Redesigning a minibinder for a DUF309 protein

The target is a DUF309 domain-containing protein from Megalodesulfovibrio gigas.

Target sequence: MLLQAVAAFNARAYWDCHYLLEPLWLADRNPTRDFFKGLIQVAGGLYHVDRNNRAGAVSLLHKGPAYLRPFAPQCQGLDVAACRIQAAAVLEFVQAVPPALPLPALPDTLRPRL

Starting binder: SIEEQIEELMQEVYELQQNGDSPDSRQIDKLKEAAFDLWWAVVDDELSGLDPEKKQEYLEQLQEIFRILRELQEN

Folding the sequences together gives this model.
Amino acid sequence: MLLQAVAAFNARAYWDCHYLLEPLWLADRNPTRDFFKGLIQVAGGLYHVDRNNRAGAVSLLHKGPAYLRPFAPQCQGLDVAACRIQAAAVLEFVQAVPPALPLPALPDTLRPRL
Amino acid sequence: SIEEQIEELMQEVYELQQNGDSPDSRQIDKLKEAAFDLWWAVVDDELSGLDPEKKQEYLEQLQEIFRILRELQEN
């Protein structure tokens, strides 16, 4: 389940990534619940970027990495520190676009990988 | 209300599931976007103000909607 969500994320299928992570998040009764919530929000933020939803992108790309912070540098085989840095770079890109303009396509070099 | 929007979306998705015709990909994409926006509204503590039991109930309903939409997309 997690590996399938990682594959979806790396294929830029962010809606599917969130769908695959959601059962893991809802079933987890331990502090790692926030690890899954953070991943879902990073994926959801990227989904909003691709949908030209600036407000959703800013909100989730801010909150997701915050939920992931306790799990840096690495959790469950994933490089959480790199994920947080890459998500922050995307947030910076989004925030640099004037609010009156639509979000441009996210450059390939900024696409996070898990 | 969020409850009414979830109920409307569930009904629409169930109707498509029971319909013999294949929905086109643009219709499915729009429903996926609407479902995700409702998910965001439920999950965001600052926006929703929902008590934990209602939040869990809505998330479970949304999970069922997501499952059906994914199946419709694959068919």

All structures and binding effects here are computed, not measured, and may be mistaken.

True or false: arginine in place of the binder's Lys32, which lies against target Trp15 and makes a backbone hydrogen bond to it, weakens binding? True, predicted binding is far worse. Arginine keeps both contacts and adds a salt bridge to target Asp16, so the contacts don't explain the loss.

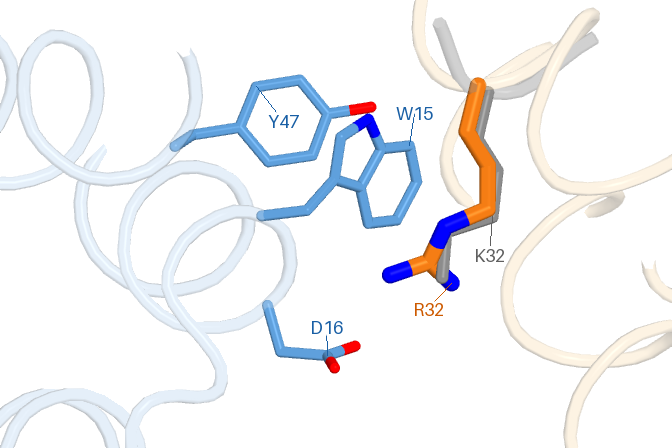
Arginine (orange) in place of Lys32 (gray), with target Trp15, Asp16 and Tyr47 (blue). Each close-up shows one of several predicted models, with close polar atoms joined by dashes; the discussion ignores those that don't recur across predictions.

Would you expect phenylalanine in place of Trp40, which rests on target Gly56 and Leu60, to destabilise the complex? Yes, it is likely destabilised. The smaller ring keeps only Leu60, and binder Phe36 loses target His48 and Leu60, suggesting looser packing.

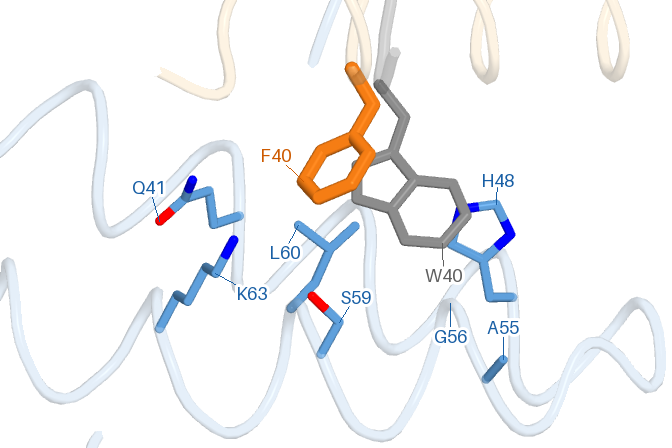
Phenylalanine in place of Trp40, with target His48, Gly56 and Leu60.

Should alanine in place of Leu59, which touches target Trp25 and Leu26, be avoided? In this design, yes: predicted binding drops. Alanine reaches only Leu26, probably leaving this hydrophobic patch less well covered.

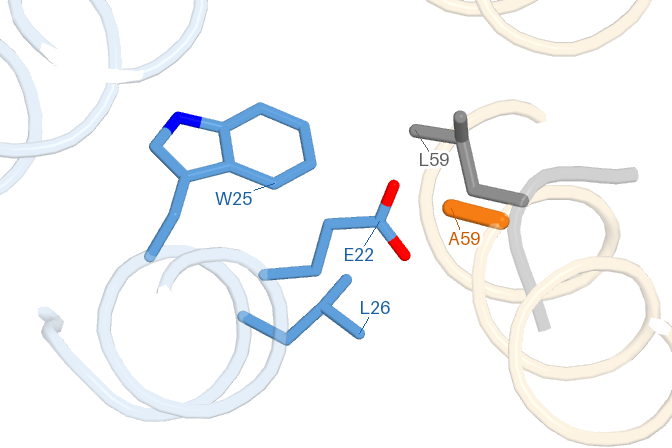
Alanine in place of Leu59, with target Trp25 and Leu26.

Would histidine in place of Phe66, which sits against target Trp15, His18 and Tyr19, loosen the binder's hold? No, the modelled hold is about the same, and the starting binder remains the incumbent. Histidine keeps Trp15 and Tyr19, and a new hydrogen bond to target Glu22 may offset losing His18.

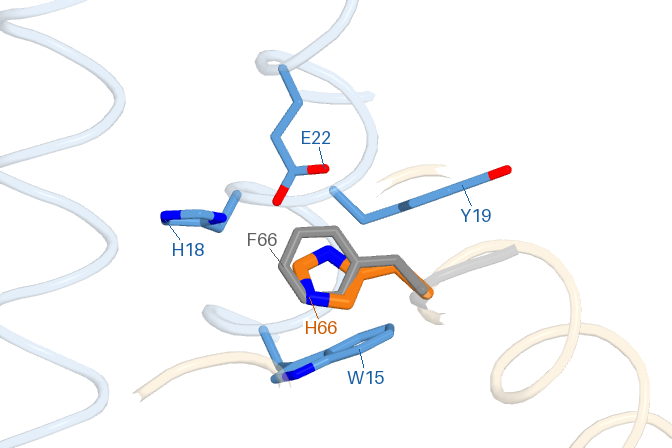
Histidine in place of Phe66, with target Trp15, His18, Tyr19 and Glu22.

Is asparagine in place of Asp44, the salt-bridge partner of target Lys63, something I'd regret ordering? Probably, as predicted binding gets worse. The neutral amide still hydrogen-bonds to Lys63, which suggests that the charge matters.

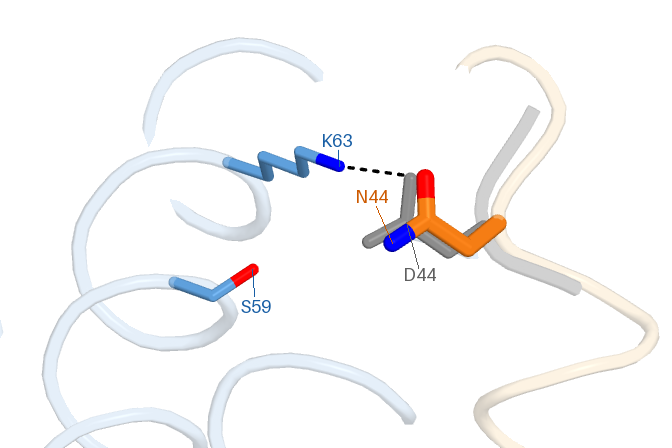
Asparagine in place of Asp44, with target Ser59 and Lys63.

The next design puts asparagine in place of Val43, which contacts target Trp25, and phenylalanine in place of Arg67, which grazes target Tyr19. True or false: it binds less well than the incumbent? True, far less well in the prediction. The binder cannot be placed reliably on the target, and neither substitution can be blamed alone.

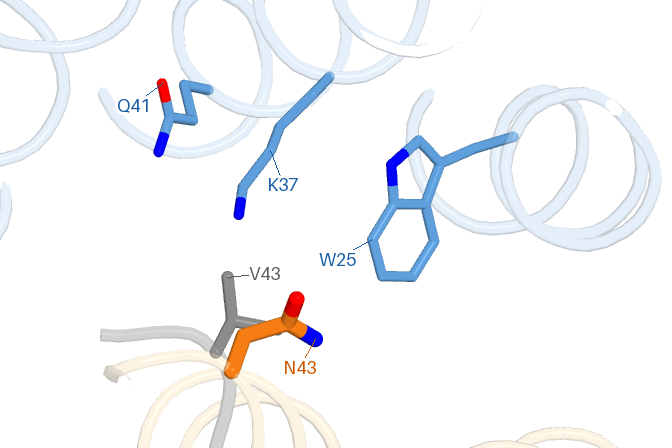
Asparagine in place of Val43, with target Trp25, Lys37 and Gln41.

Binder Phe36 nestles among target Trp15, His18, Gly44, Tyr47, His48 and Leu60. Would you expect tyrosine in its place to destabilise the complex? Yes, it is likely much less stable. Tyrosine hydrogen-bonds to the Gly44 backbone but loses Trp15 and Leu60, perhaps because accommodating the hydroxyl shifts the ring.

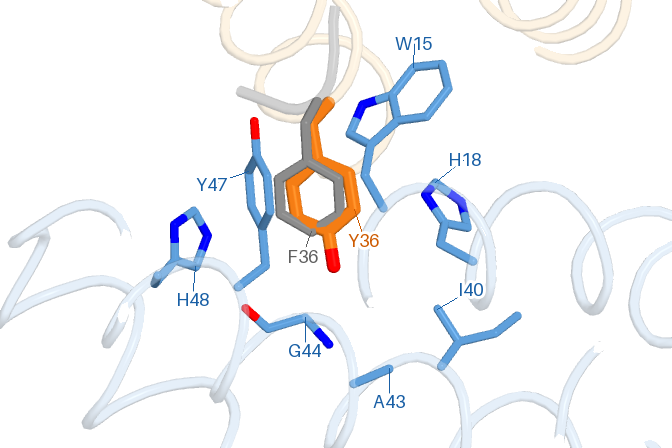
Tyrosine in place of Phe36, with target Trp15, His18, Gly44, Tyr47 and His48.

Binder Arg70 forms a salt bridge with target Asp16 and leans on target Tyr19. Should glutamate in its place be avoided? Yes, predicted binding falls sharply. Glutamate keeps Tyr19 and hydrogen-bonds to target Trp15, but its negative charge sits near Asp16 and probably repels it.

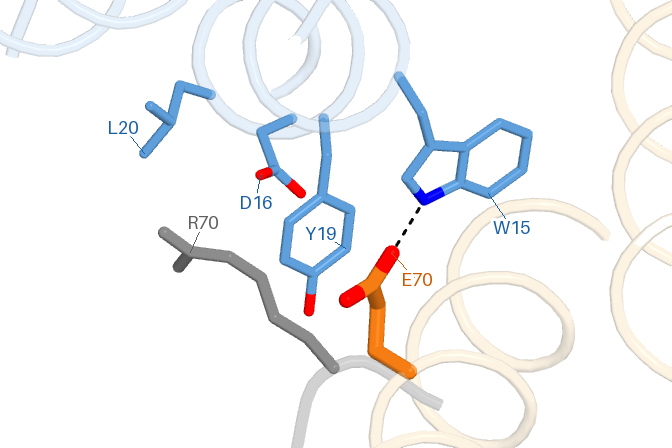
Glutamate in place of Arg70, with target Trp15, Asp16 and Tyr19.

Would phenylalanine in place of Glu46, a loop residue that only brushes target Lys63, loosen the hold? Yes, the modelled hold loosens. The ring finds no lasting partner on the target, so the substitution may give up a weak charge attraction for nothing.

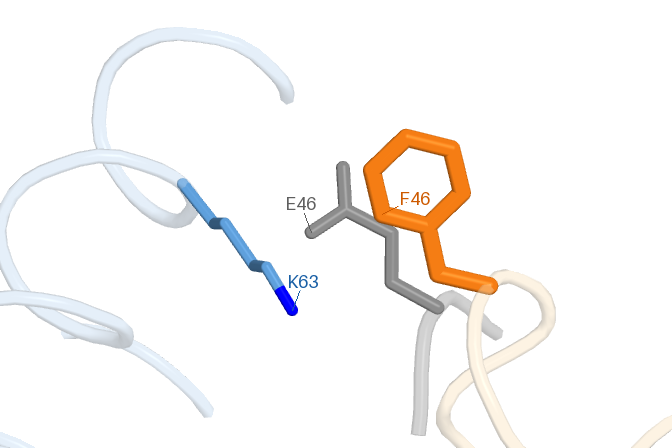
Phenylalanine in place of Glu46, with target Lys63.

Binder Glu33 forms a salt bridge with target Arg51, while binder Trp40 covers target Gly56 and Leu60. Would I regret ordering alanine in place of Glu33 together with histidine in place of Trp40? No, predicted binding improves, and this design becomes the incumbent. Ala33 makes a backbone hydrogen bond to target Tyr47, while His40 keeps Leu60 and hydrogen-bonds to target His18. Either new bond could help, but their effects can't be separated.

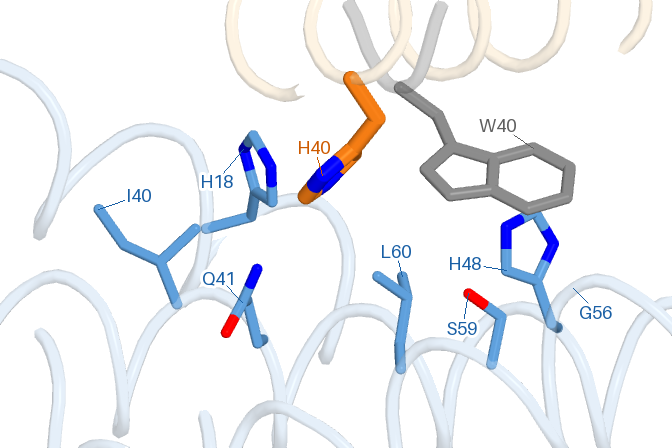
Histidine in place of Trp40, with target His18, Gly56 and Leu60.

Binder Ala33 has that backbone bond to target Tyr47, and binder Gln63 skims target Tyr19, Glu22, Pro23 and Leu26. True or false: aspartate in place of Ala33 plus isoleucine in place of Gln63 weakens binding? True, the design is predicted to bind less well. Asp33 hydrogen-bonds to Tyr47 and pairs with target Arg51, and Ile63 meets Glu22. These contacts offer no clear explanation.

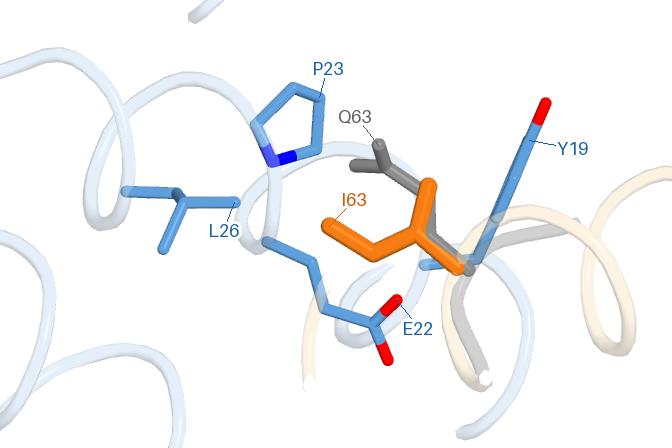
Isoleucine in place of Gln63, with target Tyr19, Glu22, Pro23 and Leu26.

Binder Phe36 fills the pocket around target Gly44, and binder Asp37 pairs with target Arg51. Would you expect alanine in place of Phe36 and serine in place of Asp37 to destabilise the complex? No, stability likely stays about the same, and the incumbent stands. Ala36 touches only target Tyr47, and Ser37 loses the salt bridge. New packing may compensate: binder Ala33 meets Arg51, and binder His40 meets target Ile40 and Gln41.

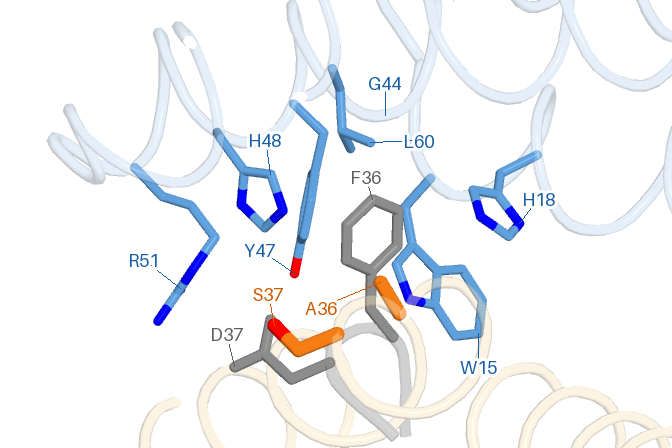
Alanine and serine in place of Phe36 and Asp37, with target Tyr47, His48 and Arg51.

Should glutamine in place of Trp39, which spans target His18, Glu22 and Trp25, be avoided? Yes, predicted binding drops steeply. Glutamine hydrogen-bonds to His18 and Glu22 but misses Trp25, and binder His40 loses its bond to His18. Polar contacts seem a poor exchange for the broad ring.

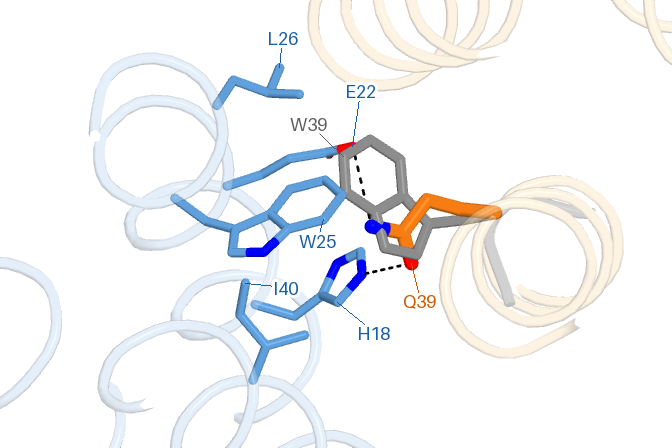
Glutamine in place of Trp39, with target His18, Glu22 and Trp25.

Would asparagine in place of Arg70, which now lies along target Trp15 and Tyr19 while pairing with Asp16, loosen the hold? Yes, the modelled hold is far looser. Asparagine makes only a hydrogen bond to Trp15 and is probably too short to cover this patch.

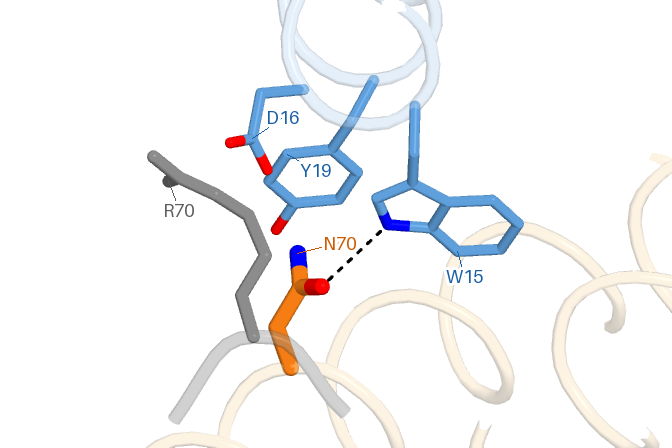
Asparagine in place of Arg70, with target Trp15, Asp16 and Tyr19.

On the current incumbent, would I regret ordering alanine in place of Leu59, which still touches target Trp25 and Leu26? No, predicted binding improves, making this the new incumbent. Alanine hardly reaches either residue, but binder Gln56 gains hydrogen bonds to target Arg33 and the Leu26 backbone, and binder Val43 gains a backbone bond to target Lys37. The same substitution hurt earlier, so perhaps a small side chain allows a closer fit only once Ala33 and His40 are in the binder.

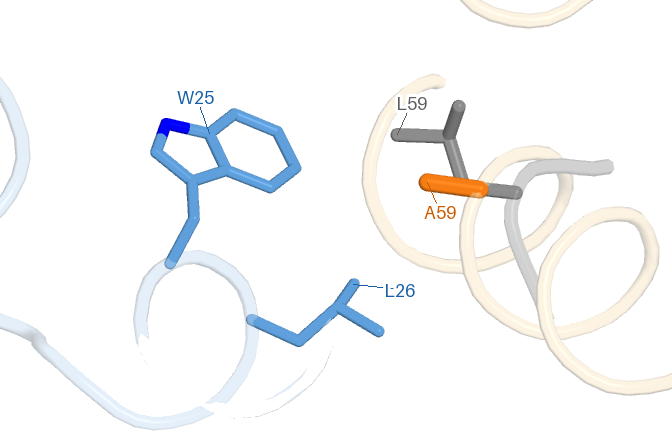
Alanine in place of Leu59, with target Trp25 and Leu26.

True or false: histidine in place of Asp44, now only fleetingly near target Lys63, weakens binding? True, predicted binding is far worse. The ring presses against target Trp25 and Lys37, and the new hydrogen bonds from binder Val43 and Gln56 vanish. Both added bulk and lost charge may contribute.

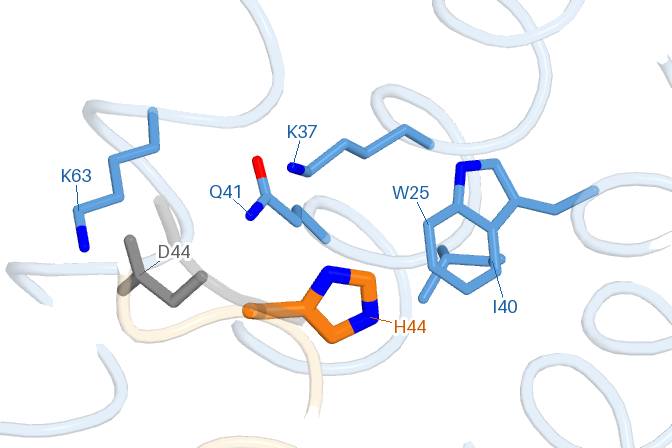
Histidine in place of Asp44, with target Trp25, Lys37 and Lys63.

Would you expect tyrosine in place of Arg70, which pairs with target Asp16 and rests on Tyr19, to destabilise the complex? No, it is likely stabilised, and this design takes over as incumbent. Tyrosine lies against target Trp15, Asp16 and Tyr19, while binder Gln73 hydrogen-bonds to Asp16 and binder Asp44 pairs with target Lys37. A large neutral ring apparently covers this aromatic patch without glutamate's repulsion or asparagine's short reach.

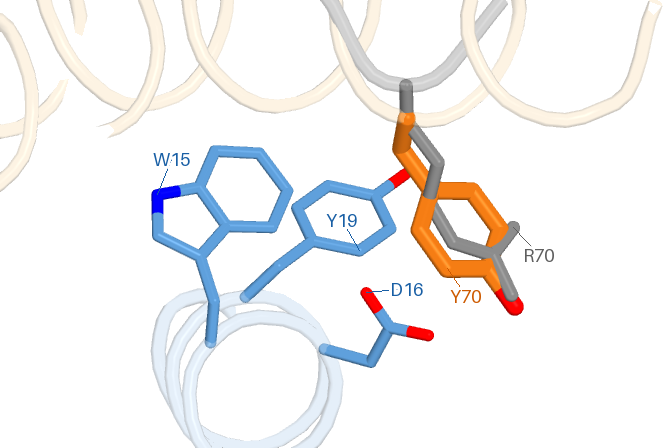
Tyrosine in place of Arg70, with target Trp15, Asp16 and Tyr19.

Should alanine in place of Val43, which contacts target Trp25, be avoided? Not necessarily: it is predicted to be about neutral, and the incumbent stays. Alanine still reaches Trp25 and makes a backbone hydrogen bond to target Lys37, so a methyl group may suffice.

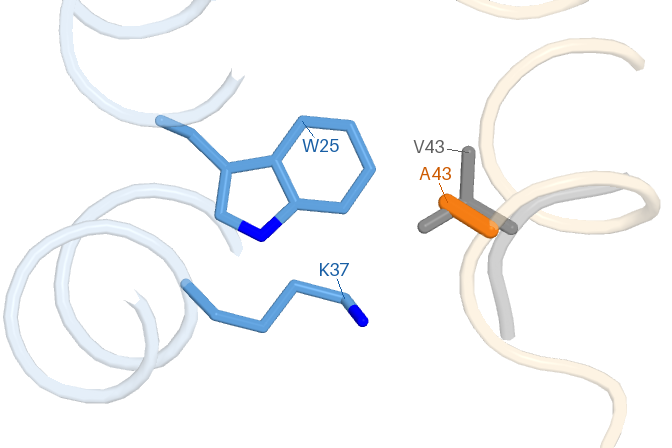
Alanine in place of Val43, with target Trp25 and Lys37.

The best design carries alanine in place of Glu33, histidine in place of Trp40, alanine in place of Leu59 and tyrosine in place of Arg70. Its interface is modelled with confidence, and it is predicted to bind far better than the start.

Final binder: SIEEQIEELMQEVYELQQNGDSPDSRQIDKLKAAAFDLWHAVVDDELSGLDPEKKQEYAEQLQEIFRILYELQEN

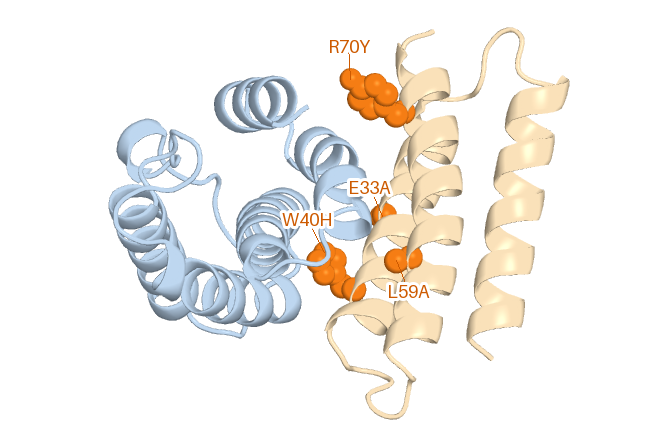
The final complex, with the target pale blue, the binder pale orange and the substituted side chains as orange spheres.

Against this target, the predictions favor broad rings on the binder's second and third helices: Trp39 across target His18, Glu22 and Trp25, and Tyr70 over target Trp15, Asp16 and Tyr19, with phenylalanine or histidine nearby at binder position 66. They favor the binder's Ala33 and His40 as a pair, and a small residue at 59 in that setting but not the original one. Binder position 43 takes either valine or alanine against target Trp25. Binder Phe36 fills a pocket, although alanine is tolerated there alongside Ser37.

The predictions also favor keeping the binder's Lys32, along with its acidic Asp44 and Glu46 near the target's lysines. They argue against tyrosine at 36, glutamine at 39, phenylalanine at 40, and an acidic or short polar side chain at 70. An added salt bridge or hydrogen bond does not by itself mean better predicted binding, so each substitution needs judging in the design that will carry it.